The target, a DNA polymerase beta domain protein region from Methanomicrobiaceae: MYQMCRINIEESEGSFESLKLEIKRLAGKIRLRWNVERIILYGSVARGDYNEASDVDLLVVADFKERFHKRPGEIMEMTELPVEAICYTKEEFGEMLKRQNSFVCTILDEGILI

The starting binder, a nanobody of 120 residues: DVQLVESGGGLVQAGGSLRLSCAASGFTVNDYEMYWGRQAPGKGREWVSEIGAGNDGTAYASSVKGRFTISRDNAKNTLYLQMNNLKPEDTALYYCAKLDEEGFALYVSWGQGTQVTVSS

Backbone model:
């Protein structure tokens, strides 16, 4: 029988609330910087099955003026969190939806809008 | 009805200091994540500082760390930004902002801003 090693994580239950607070603070900075259509938290943190090695996975749809590859760095500079951001303009995101990109569809299905 | 009214901006020489105020109504400042942001002419918006609800901590953009201090006065329901050792690149419209939650959705509300102009 597999047992989750949640004991170390449960000792860090205050750390989970701290993580949620830092994610909300980051979302605020993102919304202050750009006109945001949506921010979606996905991956292990959204599912609640994260660990110390887990990234904070974000999908950000906003009015980015930066080149695609520069956008995540702008976000990483706003936080100490280990963020992995995927950043689309509204138009780019619309094209991904139109093509039914499986990655984007999964994020919409499983992610938490923040 | 939420209002944020910034004041305290003006013209100051490089090396000088200013204290900005953000008078809030319609909500209790201490209950929310609050920010200062700025926008220089022809440039994008930039976050400057944050202060958390209650005893939550503060943070600063690297360009202002050590020179600017965010604080609030709960009795006056007012947010402050103390700006020391001002530089010409700090010239911008400064605004305070409130992080709102509605379910899981987050929103930022901001005031109209106060102009800071730093002459060399």
């Amino acid at each position: 029988m597999y047992q989750m090693c949640r004991i170390n994580i449960e000792e860090s239950e205050g750390s989970f609330e701290s993580l949620k607070l830092e994610i909300k603070r980051l979302a605020g900075k993102i919304r202050l910087r750009w006109n945001v259509e949506r921010i979606i938290l996905y991956g292990s943190v959204a599912r609640g099955d994260y660990n110390e090695a887990s990234d904070v996975d974000l999908l950000v749809v906003a009015d980015f003026k930066e080149r695609f590859h520069k956008r995540p760095g702008e976000i990483m500079e706003m936080t100490e969190l280990p963020v992995e951001a995927i950043c689309y303009t509204k138009e780019e995101f619309g094209e991904m939806l139109k093509r039914q990109n499986s990655f984007v569809c999964t994020i919409l299905d499983e992610g938490i809008l923040i | 009805d939420v209002q944020l009214v910034e004041s305290g901006g003006g013209l100051v020489q490089a090396g000088g200091s200013l204290r900005l105020s953000c008078a809030a109504s319609g909500f209790t400042v201490n209950d929310y994540e609050m920010y200062w942001g700025r926008q220089a002419p022809g440039k994008g918006r930039e976050w400057v500082s944050e202060i958390g609800a209650g005893n939550d901590g503060t943070a600063y953009a690297s360009s202002v760390k050590g020179r600017f201090t965010i604080s609030r006065d709960n009795a006056k329901n007012t947010l402050y930004l103390q700006m020391n050792n001002l530089k010409p690149e700090d010239t911008a419209l400064y605004y305070c902002a409130k992080l709102d939650e509605e379910g899981f959705a987050l929103y930022v509300s901001w005031g109209q801003g106060t102009q800071v102009t730093v002459s060399s």

Residues are numbered sequentially along each chain, without an antibody numbering scheme. The site lay mainly on a helical stretch of the target, where the basic K24, R25, K29 and R31 alternated with the small A27 and G28 and the hydrophobic L21 and L32. Loop residues, including W34, N35 and I114, extended it.

The binder's E33, E50 and E101 formed salt bridges with target R25, K29 and K24, respectively. Its Y35 and V108 lay against target G28, while its framework residues R45 and W47 engaged the region around target L32. All structures and effects described here came from computational prediction of the interface, and none was measured. Each variant was made from, and compared with, the best binder so far, called the template.

## Variant 1: L106V

With L106V, the predicted association of the binder with the target improved greatly. In CDR3, leucine had packed against target K24, R31 and I114. Valine instead rested on K24 and A27, and kept the hydrogen bond from its own backbone to R31. Elsewhere, binder R45 gained contacts with target R31 and L32, and binder E33 reached target L21, although binder Y95 left L32. The shorter side chain may have let the nanobody settle more snugly against the helix. This variant became the template.

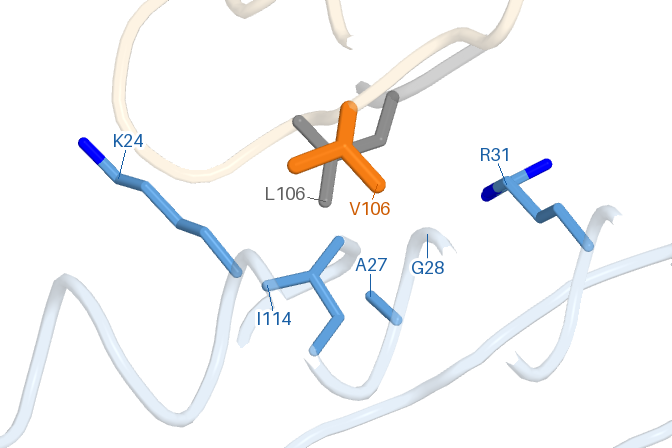
L106V beside target K24, A27, G28, R31 and I114, with the old side chain in gray, the new one in orange and target residues in blue. The close-ups each come from a single predicted structure, whose polar contacts are dashed; the text follows the consensus of the predictions, so the two can differ.

## Variant 2: E33M and E101Q

As a result of E33M and E101Q, predicted affinity fell sharply. E33 in CDR1 and E101 in CDR3 had formed salt bridges with target R25 and K24, and both replacements were neutral. The variant could not be placed reliably on the target. Losing two charge pairs at once was a plausible cause, but their separate contributions were unknown. The template was kept.

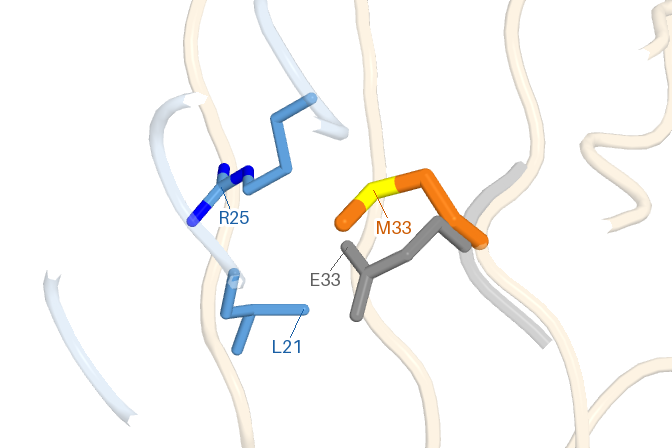
E33M beside target L21 and R25.

## Variant 3: D56Y and V106E

The pair D56Y and V106E greatly weakened the modelled affinity, and was not carried forward. In CDR2, tyrosine removed the charge with which D56 had paired with target R25 in the template. In CDR3, glutamate put a charge where valine had packed against target K24 and A27. Either could have been costly, and no dependable binding geometry emerged to distinguish them.

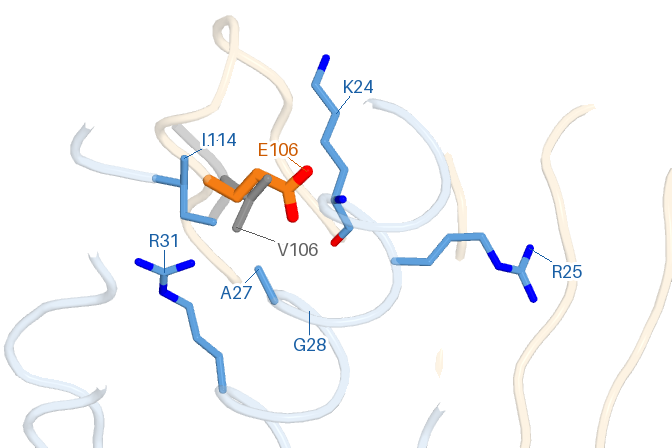
V106E among target K24, A27, G28, R31 and I114.

## Variant 4: V106I

With V106I, the computed association deteriorated markedly. Isoleucine kept valine's contacts and added packing against target R31 and I114, but binder F104 lost its contact with target K20. One extra carbon may have been enough to shift CDR3, so more contacts at one residue did not make a better interface. Valine stayed.

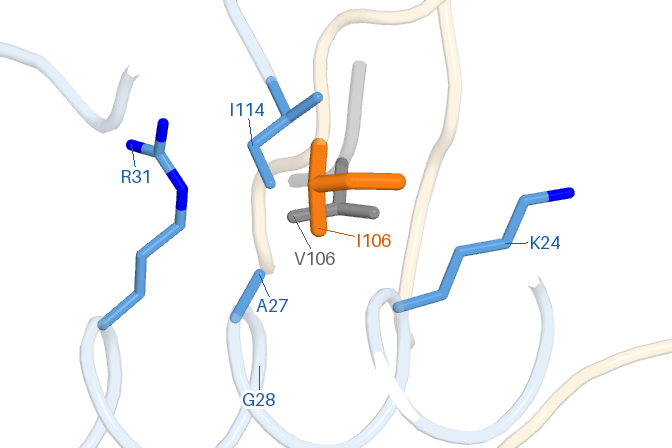
V106I beside target K24, A27, G28, R31 and I114.

## Variant 5: E102V and V106F

Following E102V and V106F, both in CDR3, predicted affinity dropped steeply, and the binding arrangement became uncertain. Binder E102 had made no stable contact with the target, whereas V106 sat directly against the helix. Since leucine and isoleucine had both fared worse than valine, the still larger phenylalanine was the likelier cause, though it was not tested alone. Neither mutation was retained.

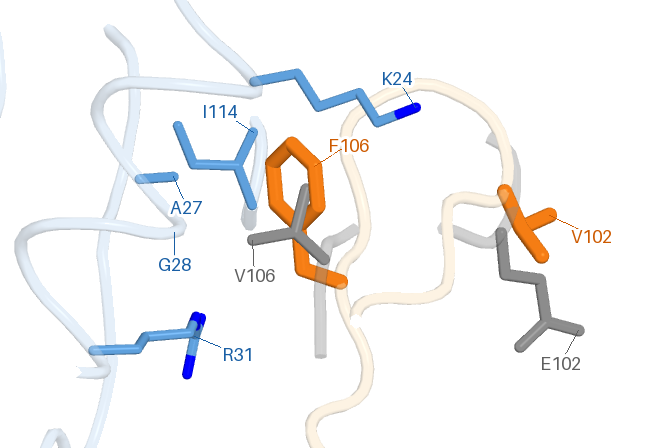
V106F and E102V with target K24, A27, G28, R31 and I114.

## Variant 6: V108F

The mutation V108F severely weakened the expected affinity. This CDR3 valine had packed against target G28, R31 and L32. Glycine has no side chain, so a partner can approach the helix closely there, and an aromatic ring probably needed more room than was available. No reliable model of the complex was obtained to confirm this, and the template stood.

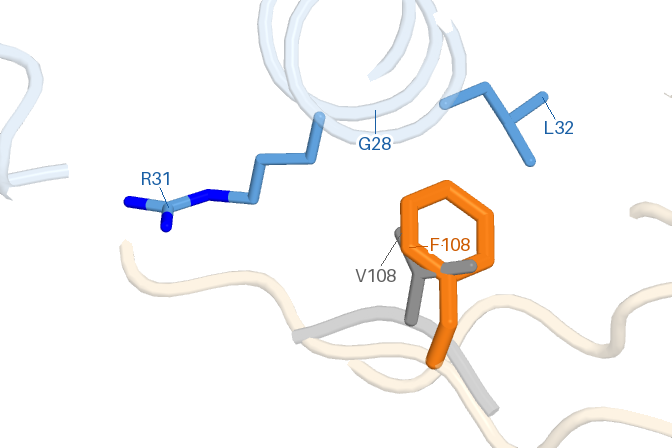
V108F beside target G28, R31 and L32.

## Variant 7: Y35N

With Y35N, the predicted association became much poorer. The CDR1 tyrosine had done two jobs, covering target G28, K29 and L32 and hydrogen bonding to the backbone of target R25. Asparagine can also form hydrogen bonds, but it presumably lacked the reach and the broad packing surface. The variant had no well-defined position on the target, and tyrosine was kept.

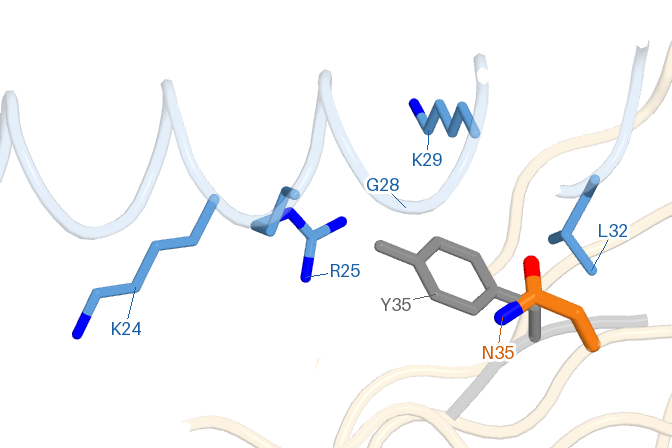
Y35N among target K24, R25, G28, K29 and L32.

## Variant 8: E33R and G103R

As a result of E33R and G103R, computed affinity decreased greatly. At binder position 33, a salt bridge with target R25 gave way to two positive charges close together. Binder D56 also lost its bonds to R25, and binder Y35 lost its packing against target K29. In CDR3, R103 made a backbone hydrogen bond to target K24, which glycine had only grazed. Repulsion from the basic helix probably outweighed this gain, and the template was unchanged.

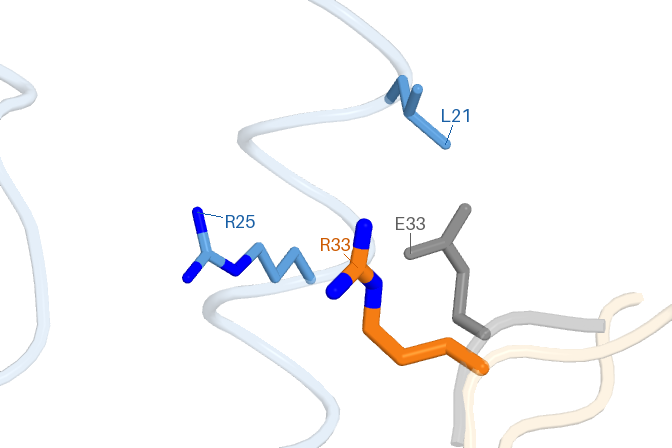
E33R beside target L21 and R25.

## Variant 9: L99E and A105V

Together, L99E and A105V strongly reduced the predicted affinity, leaving no trustworthy binding geometry. In CDR3, L99 had packed against target K24, while A105 had just brushed target L113 and I114. Glutamate might seem a natural partner for lysine, but much of a lysine side chain is hydrocarbon, which leucine suits well. Either the loss of that packing or the added bulk at position 105 could have been responsible. Both mutations were dropped.

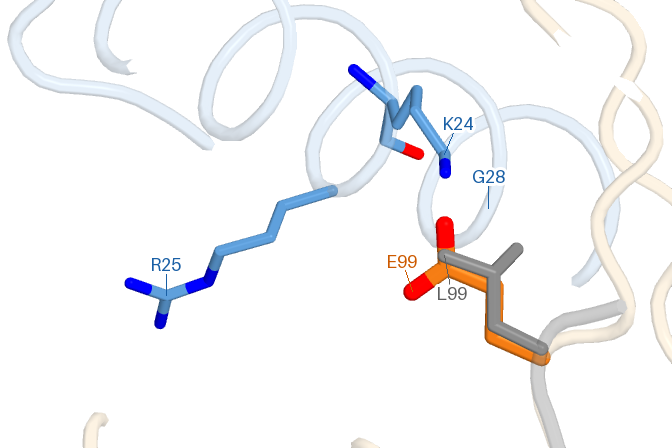
L99E beside target K24, R25 and G28.

## Variant 10: Y35W and D56W

With Y35W and D56W, the modelled association worsened drastically, and the template remained. Tryptophan at binder position 35 was larger than tyrosine and lacked its hydroxyl, while at position 56 it could not form the salt bridge with target R25. Crowding near target G28 was one possible explanation, but the complex was too uncertain to reveal the new contacts.

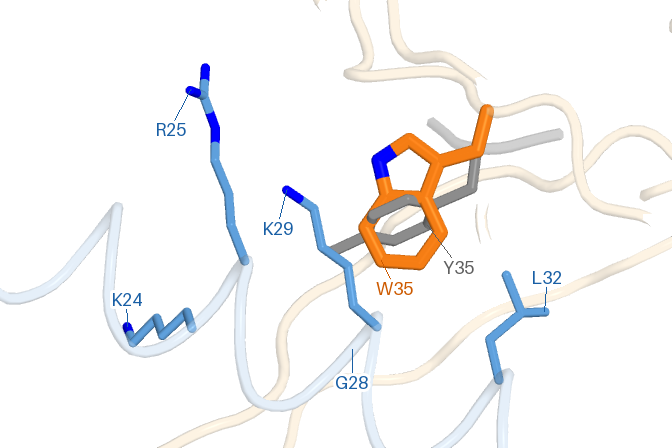
Y35W among target K24, R25, G28, K29 and L32.

## Variant 11: F104L

After F104L, predicted affinity held about steady. The CDR3 phenylalanine had touched target K20, I112 and I114, whereas leucine kept only I112. The ring's additional contacts apparently contributed little overall, suggesting that this position did not need to be aromatic. With no clear gain, the template kept phenylalanine.

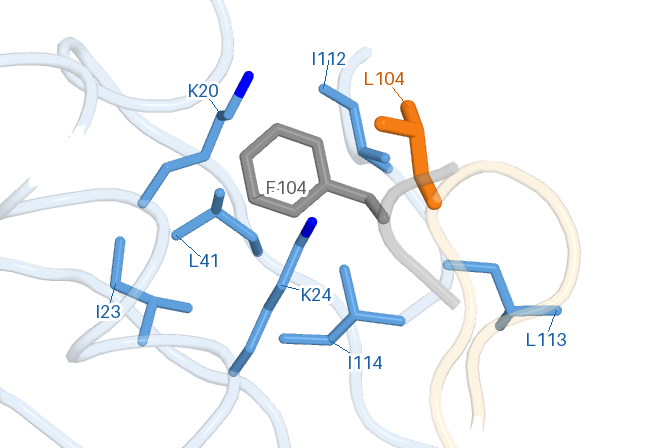
F104L with surrounding target residues, including K20, I112 and I114.

## Variant 12: E50D and E101S

The combination of E50D and E101S weakened the computed affinity. In CDR2, aspartate preserved the salt bridge with target K29 but lost glutamate's packing against R25 and K29. In CDR3, serine still touched target K24, with a hydrogen bond in place of the salt bridge. Binder F104 gained target I23, but binder E33, D56 and V108 each lost a contact. The shorter side chains seemed to engage the helix less fully, and neither was adopted.

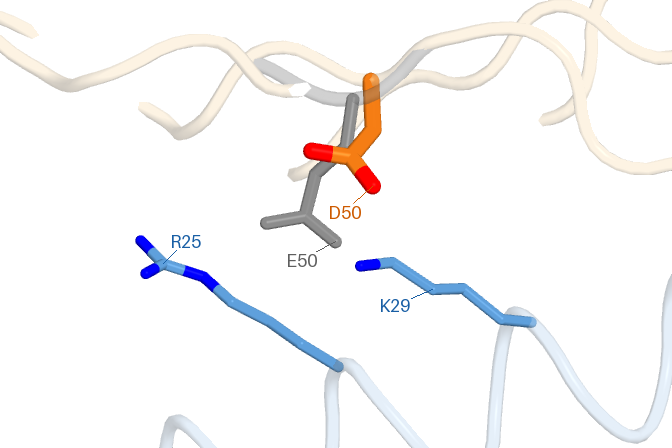
E50D beside target R25 and K29.

## Variant 13: G57Y and F104M

With G57Y and F104M, the predicted association improved. In CDR2, G57 had made no lasting contact in the template, whereas tyrosine packed against target R25, and binder D56 gave up its bonds to that arginine. Methionine kept phenylalanine's contacts with target K20, I112 and I114, and added K24. Aromatic rings pack well against arginine, and flexible methionine can follow an uneven surface, so either mutation could have helped. The pair entered the template.

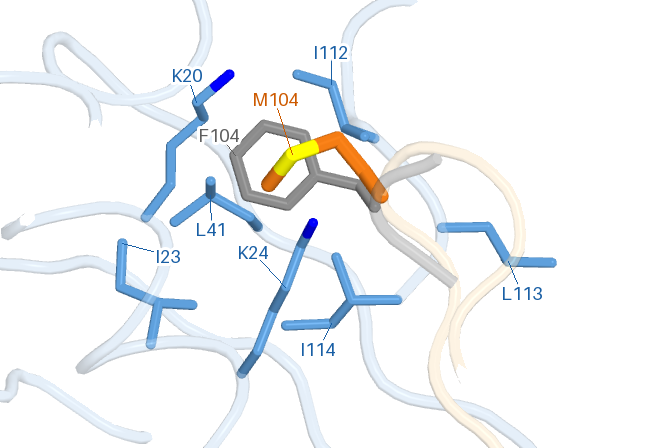
F104M with surrounding target residues, including K20, K24, I112 and I114.

## Variant 14: Y57G and V106L

As a result of Y57G and V106L, expected affinity decreased. Both restored starting residues. Glycine lost the packing against target R25, although binder D56 regained its bonds there. Leucine exchanged target A27 for I114, while binder G103 lost a backbone hydrogen bond to target K24 and binder M104 left target K20. These losses again suggested that bulk at position 106 disturbed CDR3, though the missing tyrosine may also have mattered. The template retained Y57 and V106.

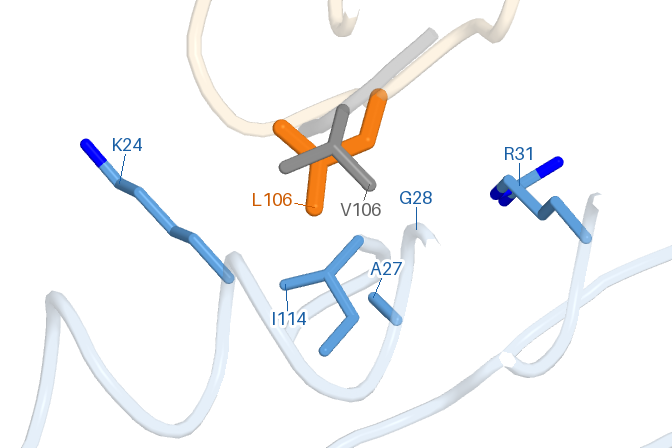
V106L beside target K24, A27, G28, R31 and I114.

## Variant 15: L99W

On its own, L99W greatly weakened the predicted affinity. Leucine had touched only target K24, and tryptophan extended to R25 and G28. However, binder Y35 lost both its hydrogen bond to the R25 backbone and its packing on G28, and binder E33 left target L21. The large ring seemed to gain its contacts at the expense of a more valuable neighbor. Leucine was kept.

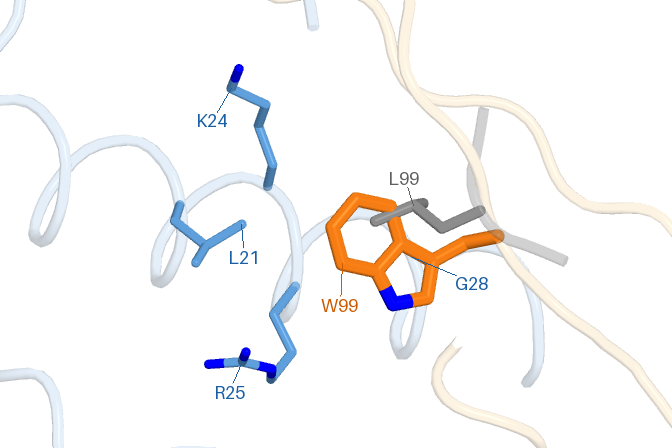
L99W among target L21, K24, R25 and G28.

## Variant 16: E33T and Y107D

With E33T and Y107D, the modelled association strengthened. Threonine still packed against target R25, but without the salt bridge or the contact with target L21. In CDR3, Y107 had had no steady partner, and aspartate only skimmed target R31. Binder W47 and V106 gained contacts with target M78 and I114, respectively, while binder V108 lost target L32. These contacts did not clearly explain the gain, although a negative charge near R31 may have helped. Both mutations joined the template.

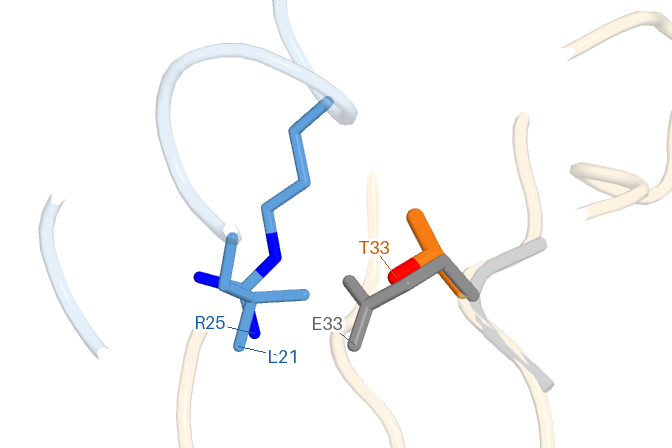
E33T beside target L21 and R25.

## Variant 17: T33W and Y57W

Following T33W and Y57W, predicted affinity declined. Both tryptophans packed against target R25, as the smaller residues had done, and binder M104 lost its contact with target K24. The added bulk found no new partner, and two large rings around one arginine may have shifted the binder. The template was kept.

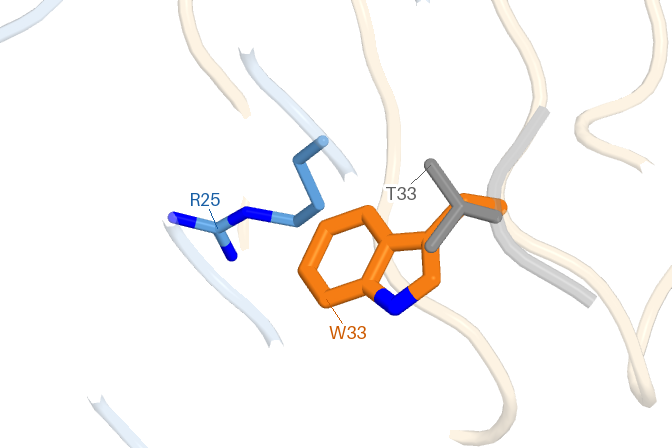
T33W beside target R25.

## The resulting design

Variant 16 was the best design overall. It carried E33T, G57Y, F104M, L106V and Y107D, its interface was modelled with confidence, and its predicted binding was far better than that of the starting nanobody.

Its sequence: DVQLVESGGGLVQAGGSLRLSCAASGFTVNDYTMYWGRQAPGKGREWVSEIGAGNDYTAYASSVKGRFTISRDNAKNTLYLQMNNLKPEDTALYYCAKLDEEGMAVDVSWGQGTQVTVSS

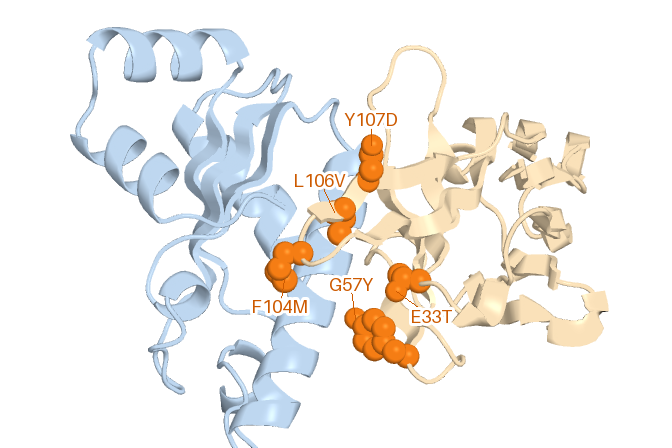
The whole final complex, with the target in pale blue, the binder in pale orange and the side chains that differ from the start as orange spheres.

Against this target, the predictions favored a close fit around A27 and G28 of the helix. Single mutations gave the clearest evidence, supporting valine at binder positions 106 and 108, leucine over tryptophan at 99, and a tyrosine at 35 that both packed on the helix and bonded to its backbone. Framework residues R45, W47 and W110 covered the region around target L32, though they were never varied.

Around this core, the favored design met the basic residues with both charge and packing. Binder glutamates 50 and 101 paired with target K29 and K24, while binder T33 and Y57 packed against target R25 without a salt bridge. Binder position 104 accepted several hydrophobic side chains, with methionine spanning the helix and target I112 and I114. Most of these preferences came from paired mutations and were therefore less certain.

The predictions argued against enlarging binder positions 99, 106 or 108, replacing Y35, shortening or neutralizing two interface glutamates together, and placing a positive charge beside target R25. They favored side chains that fitted the available space and left their neighbors' key contacts intact.